Editing a minibinder against an MmcQ/YjbR family DNA-binding protein

The target is an MmcQ/YjbR family DNA-binding protein from a Chloroflexota bacterium.

Target sequence: MVHERLDETRWRGLLEELRGICLELPEASETLNFGNPWFRAGRRPFAIFSVRDAVPGISFRADPFARELLLDDERYVPTPYLHQHGWVTLRLEEPVDWDEVEEHLLDSYRLQALKRMLRALDD

Starting binder: MSSSSSGSKAEKRREILELIVEYIQEFLSIVEEFLEEAAKHGEKAFMEPEELDGDEDVFTLDDVVFYFNALLAEIEELLKQ

Here is the predicted structure of the unmutated complex.
Amino acid sequence: MVHERLDETRWRGLLEELRGICLELPEASETLNFGNPWFRAGRRPFAIFSVRDAVPGISFRADPFARELLLDDERYVPTPYLHQHGWVTLRLEEPVDWDEVEEHLLDSYRLQALKRMLRALDD
Amino acid sequence: MSSSSSGSKAEKRREILELIVEYIQEFLSIVEEFLEEAAKHGEKAFMEPEELDGDEDVFTLDDVVFYFNALLAEIEELLKQ
């Protein structure tokens, strides 16, 4: 039997923090895709929450230089199948440094957002 | 290999998932080749959004590639069982 992909009760605290970071951004929204929450800048995703082997993680886009630096840290892994598109995953094992997460998600948002969204963010 | 496959629903499901992965990867190879060629010719419908000189939230073939790669990641999780 296929198990459920996301137990929102178990991960509610993490999801509430992520929603607090992501959903205040211009034109941001949350959709459920392939069983995982996707946070979008308009149409384009900038963050994806998933659980792999019972370990929660947040996946985001990073520029090539930042990505190279992050991947020296064992908490970061290339996002399967999406790493060629610049995506990395941070494992969200407690304690979570939410300032670190916010910085990554804002950087990812800036890479994915349209010019009007960036203007709204900077205003 | 037929006796092994007929004796296990899990093995048949794995075989189907592996076949699906193979077809998606072939599809992606074709689409990505097409996207590279379109990028050389400036085709707007196939361009990445940051290459567009405007504020349009356009659905592109790059978006299709992203969605299929995200799906492959999920299928890989199912194959771990």

All structures and binding outcomes here come from a model, and none has been measured.

1. The first trial edits the binder with L to Q at position 19, E to Q at 26 and E to Q at 74. Only E74, in helix 2, has steady contacts: it rests on target F34, hydrogen-bonds to N36 and forms a salt bridge with R52. The variant is predicted to bind about as well as the starting design, which remains the reference. Q74 keeps only the F34 contact, so the polar links seem dispensable here.

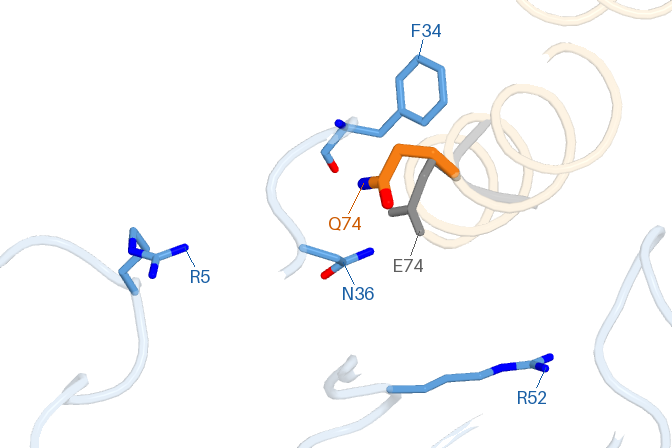
E to Q at position 74, with the old side chain gray, the new one orange and target R5, F34, N36 and R52 blue. Throughout, dashed lines are the polar contacts of just the one model drawn; the description keeps to bonds found in a majority of the models.

2. L to Q at position 19 and E to Q at 74 return, joined by D to E at 57. Binder loop residue D57 touches target R43 and L114, with hydrogen bonds to R43. After these edits, predicted affinity drops below the reference. E57 adds a salt bridge with R43, but binder F66 loses target I48. Since the other edits were tolerated in trial 1, the longer acid is the suspect.

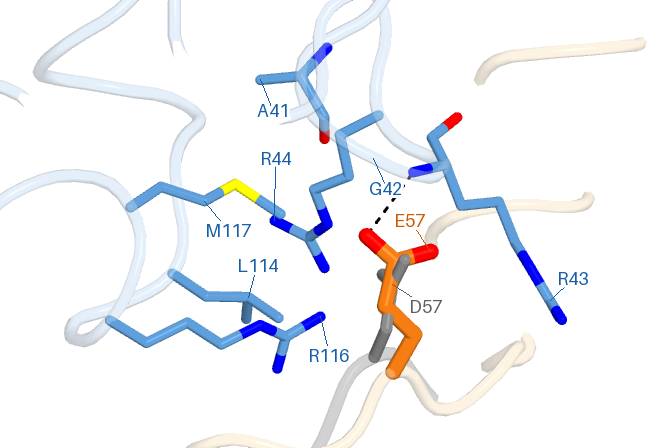
D to E at position 57, near target G42, R43 and L114.

3. This trial combines F to L at position 66, A to V at 73 and E to R at 76, all in helix 2. F66 sits among target W38, P45, I48, L82 and W87, while A73 touches P80 and E76 touches Y81. With these in place, modelled binding falls sharply. V73 and R76 both contact Y81, but L66 misses I48, and binder N69 loses its hydrogen bond to target H85. Leucine may underfill this hydrophobic pocket.

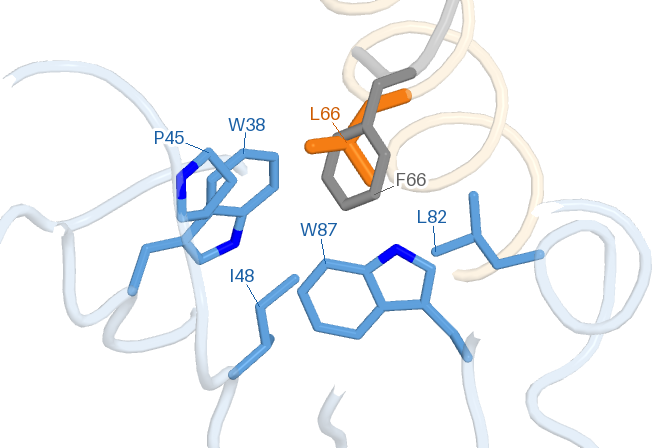
F to L at position 66, among target W38, P45, I48, L82 and W87.

4. Next come E to D at position 32, A to F at 70 and L to K at 71. Binder E32 grazes target Q84 and H85, A70 lies against F34 and W38, and L71 against F34. The edits give a weaker predicted affinity. F70 reaches further, to target N36, I48 and L82, and K71 bonds to the F34 backbone, but the binder shifts and loses its hydrogen bonds to H85 and N36. A ring may be too bulky where alanine sat.

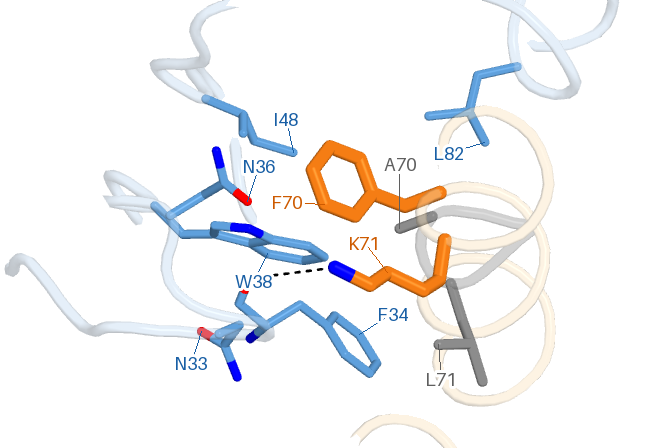
A to F at position 70 and L to K at 71, near target F34, N36 and W38.

5. The edits are D to T at position 55, E to L at 56 and F to H at 66. In the binder's loop, D55 bonds with target R116 and R119 and E56 brushes L114, while F66 occupies the pocket. The variant is predicted to bind far less strongly than the reference. The model cannot place it reliably, so its contacts are unknown. Polar histidine among hydrophobic side chains is a plausible cause.

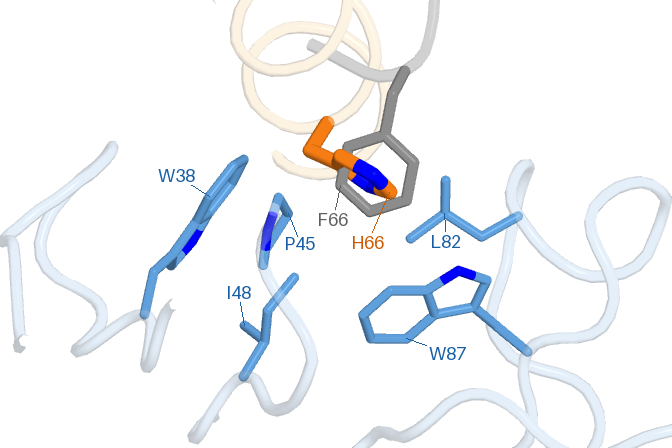
F to H at position 66, with target W38, P45, I48, L82 and W87.

6. Here helix 1 takes L to Q at position 19, Y to D at 23 and E to D at 37, none of which has a steady target contact beforehand. Given these edits, the binder is expected to bind far better, and this becomes the reference. Q19 touches target R5, D23 pairs with R5 and touches F34, and D37 pairs with R43. Binder E26 also gains hydrogen bonds to target N33 and the F34 backbone. Engaging helix 1 probably explains the gain, though no edit is isolated, and Q19 brought no benefit in earlier combinations.

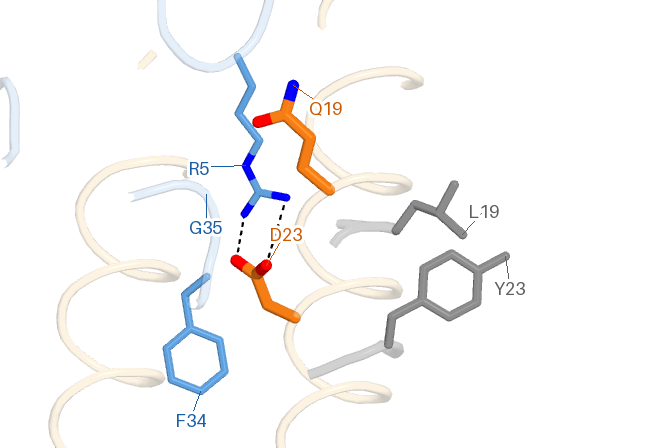
Y to D at position 23 and L to Q at 19, near target R5 and F34, with the old binder laid onto the new pose.

7. This trial makes E to I at position 15, E to V at 26 and F to L at 66. E15 has no steady partner, E26 bonds to target N33 and F34, and F66 fills the pocket. For this variant, the modelled interface is far weaker. V26 loses its contacts, L66 loses W38, I48 and H85, and binder Q19 and D23 let go of the target. Valine cannot supply side-chain hydrogen bonds and leucine is smaller than the ring, so either could be responsible.

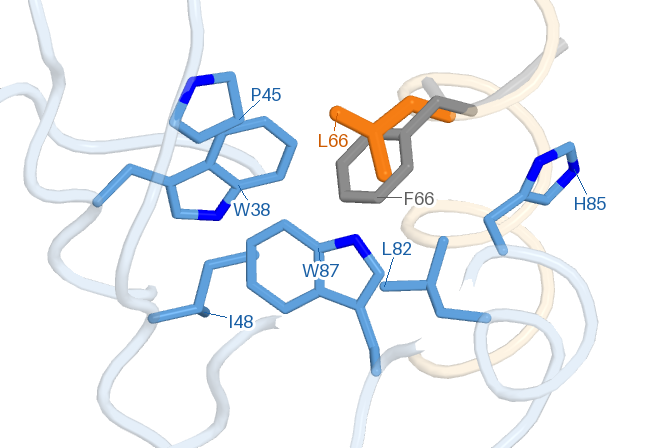
F to L at position 66, among target W38, P45, I48, L82, H85 and W87.

8. The edits are L to M at position 52, D to Q at 62 and Y to A at 67. Binder L52 has no steady contact and D62 skims target H85, whereas Y67 lies on F34 and W38 and hydrogen-bonds to R40. Afterwards, predicted affinity shows a large loss. A67 only grazes F34, and the contacts of binder Q19 and D23 vanish. Alanine is probably too short to reach W38 and R40.

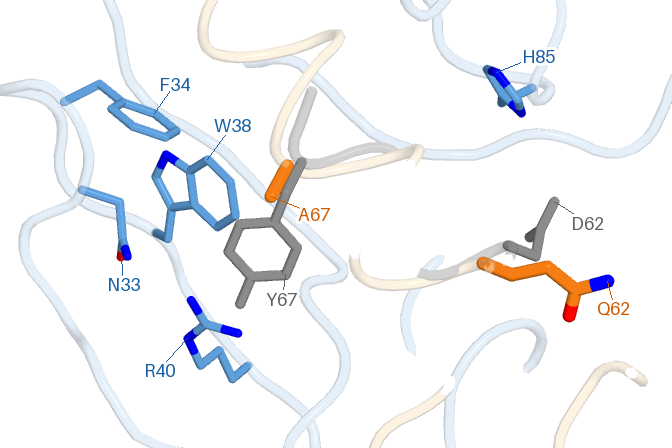
Y to A at position 67 and D to Q at 62, with target F34, W38, R40 and H85.

9. Next are D to Y at position 37, E to R at 50 and E to R at 56. D37 pairs with target R43, while the loop glutamates lightly touch R61 and L114, respectively. With these in place, computed binding stays about level and the reference is kept. Binder Y37 and E33 make no salt bridge with R43, but R50 bonds to the backbone of target R110 and L111. Either those bridges matter little or the new bonds compensate.

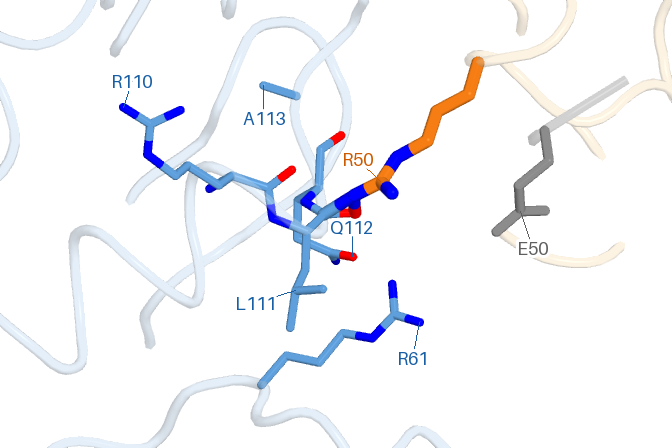
E to R at position 50, near target R61, R110 and L111, with the old binder laid onto the new pose.

10. This trial uses E to K at position 26, P to V at 49 and E to M at 74. E26 bonds to target N33 and F34, P49 brushes R44, and E74 contacts F34, N36 and R52. The edits give a far weaker predicted affinity. K26 and V49 find no steady partner, M74 keeps only F34, and binder Q19 and D23 disengage. Since trial 1 tolerated the same contact loss at 74, helix 1 coming away is the likelier explanation.

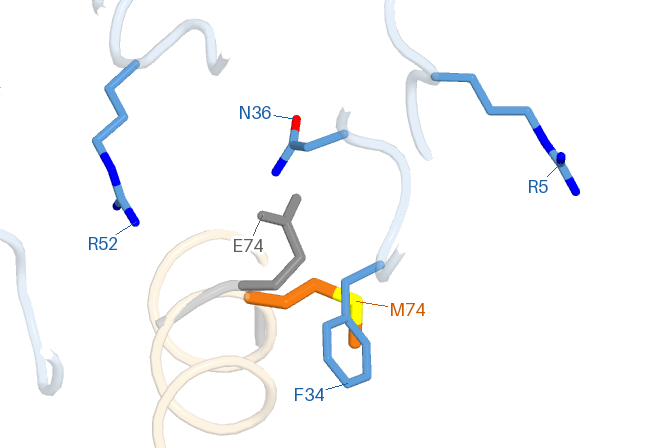
E to M at position 74, with target R5, F34, N36 and R52.

11. The edits are L to R at position 17, E to Q at 26 and E to Q at 74. L17 has no steady contact, E26 bonds to target N33 and F34, and E74 contacts F34, N36 and R52. The variant is predicted to bind more strongly and becomes the reference. R17 has no steady partner either. Q26 bonds to the backbone of target L32 and F34, Q74 keeps F34 and N36, and binder E77 takes over the R52 salt bridge. An amide can both donate and accept hydrogen bonds, which may suit that backbone. Both glutamines were present in the neutral trial 1, so any benefit may require an engaged helix 1.

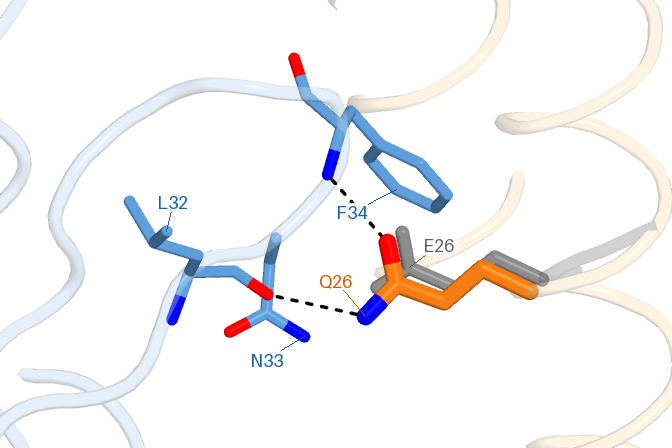
E to Q at position 26, beside target L32, N33 and F34.

12. Now come E to K at position 33, D to T at 55 and E to L at 77. These binder acids pair with target R43, R119 and R52, respectively. Given the edits, the binder is expected to bind much as before, and the reference stays. Those salt bridges go and K33 sits near the like-charged R43, although L77 still touches R52 and the loop gains bonds to target K115 and R43. The bridges look expendable, and T55 alone is unlikely to explain trial 5.

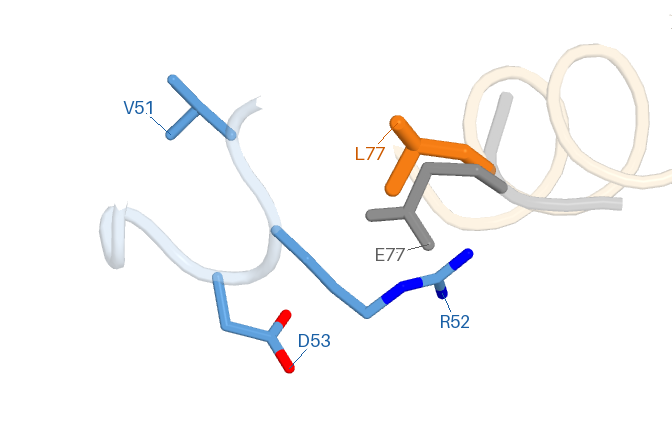
E to L at position 77, beside target V51, R52 and D53.

13. The edits are L to M at position 52, D to L at 53 and Q to Y at 74. Binder L52 and D53 graze target R44 and K115, while Q74 touches F34 and bonds to N36. For this variant, the modelled interface is weaker. Y74 bonds to W38 instead, M52 and L53 have no steady contact, and binder G54 loses its backbone bond to K115. Either a disturbed loop or bulk at 74 could account for it.

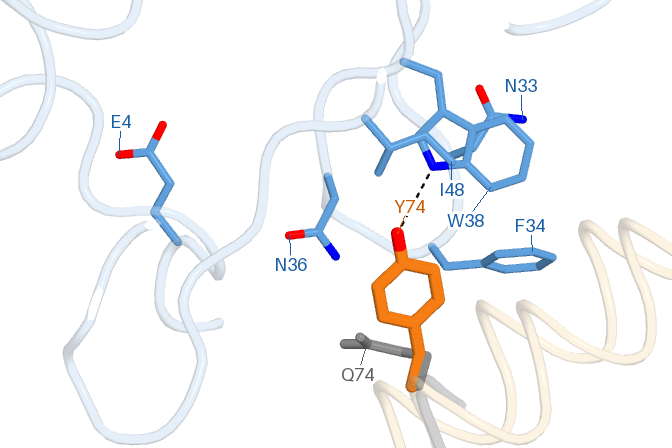
Q to Y at position 74, near target F34, N36 and W38.

14. This trial combines D to E at position 57, F to H at 59 and E to Q at 76. D57 touches target R43 and L114, F59 lies against R43, and E76 bonds to Y81. After the edits, predicted affinity declines. E57 and H59 both bond to R43, and Q76 to R52, but binder E33, G54 and D63 lose their links to target R43, K115 and R44. As in trial 2, the longer acid may fit the loop poorly.

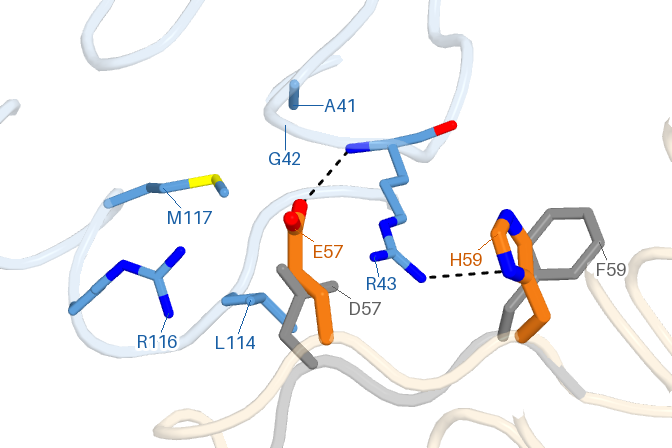
D to E at position 57 and F to H at 59, around target G42, R43 and L114.

15. Helix 2 takes Y to E at position 67, Q to E at 74 and E to D at 76. Y67 contacts target F34, W38 and R40, Q74 contacts F34 and N36, and E76 bonds to Y81. With these in place, computed binding holds about level and the reference is unchanged. E67 still touches W38 and forms a salt bridge with R40, E74 pairs with target R5, and D76 stays against Y81. Compared with alanine in trial 8, this suggests that reaching W38 and R40 matters more than having a ring.

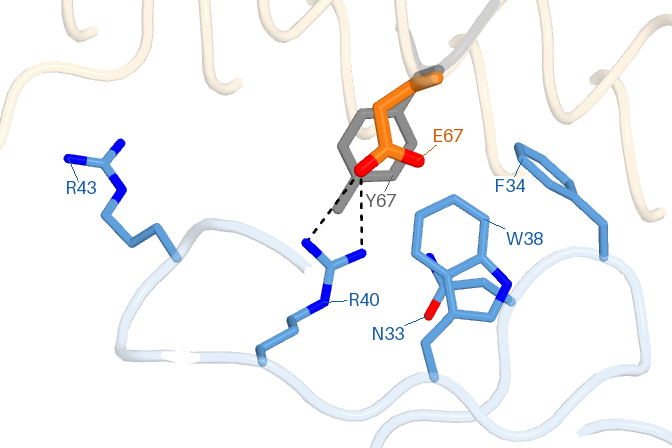
Y to E at position 67, near target F34, W38 and R40.

16. The edits are E to S at position 18, L to I at 71 and A to E at 73. E18 has no steady contact, L71 touches target F34, and A73 touches P80 and Y81. They give a roughly conserved predicted affinity, so the reference stands. I71 and E73 keep those contacts, and E73 adds a salt bridge with R52. There seems to be room at 73, but the extra charge pair brings no evident gain.

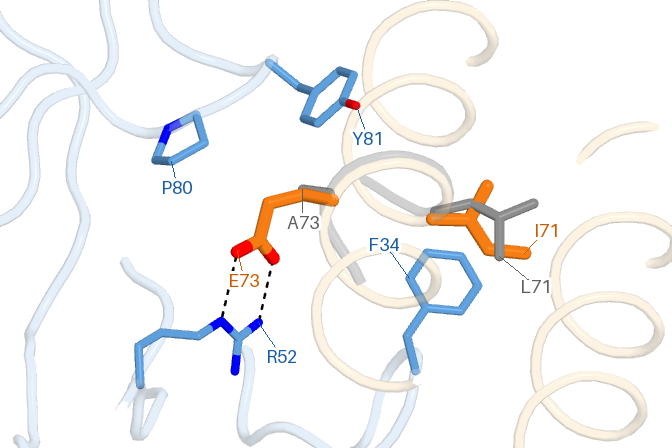
A to E at position 73 and L to I at 71, with target F34, R52, P80 and Y81.

The best design is the trial 11 variant, predicted to bind far better than the start. It carries L to R at position 17, L to Q at 19, Y to D at 23, E to Q at 26, E to D at 37 and E to Q at 74.

Final binder: MSSSSSGSKAEKRREIREQIVEDIQQFLSIVEEFLEDAAKHGEKAFMEPEELDGDEDVFTLDDVVFYFNALLAQIEELLKQ

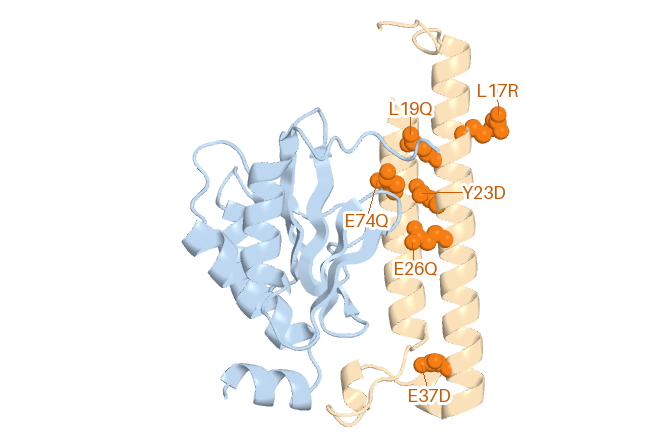
The final complex, with the target pale blue, the binder pale orange and side chains that differ from the start as orange spheres.

So what does this target want? The edits always came in groups, so single positions are inferences. The predictions favor phenylalanine at binder position 66, in the pocket of target W38, P45, I48, L82 and W87. Around it, they favor a small residue at 70, an aliphatic one at 71, and tyrosine or glutamate at 67 to reach target W38 and R40. They also favor helix 1 held against target L32 to F34, with aspartate at 23 and glutamine or glutamate at 26. Either of those last two suits 74, next to target N36, and the short aspartate suits 57, beside target R43.

The predictions disfavor designs with leucine or histidine at 66, alanine at 67, a ring at 70 or 74, valine or lysine at 26, or glutamate at 57. Salt bridges from binder positions 33, 37, 55 and 77 appear replaceable, and adding charge pairs does not reliably improve predicted binding.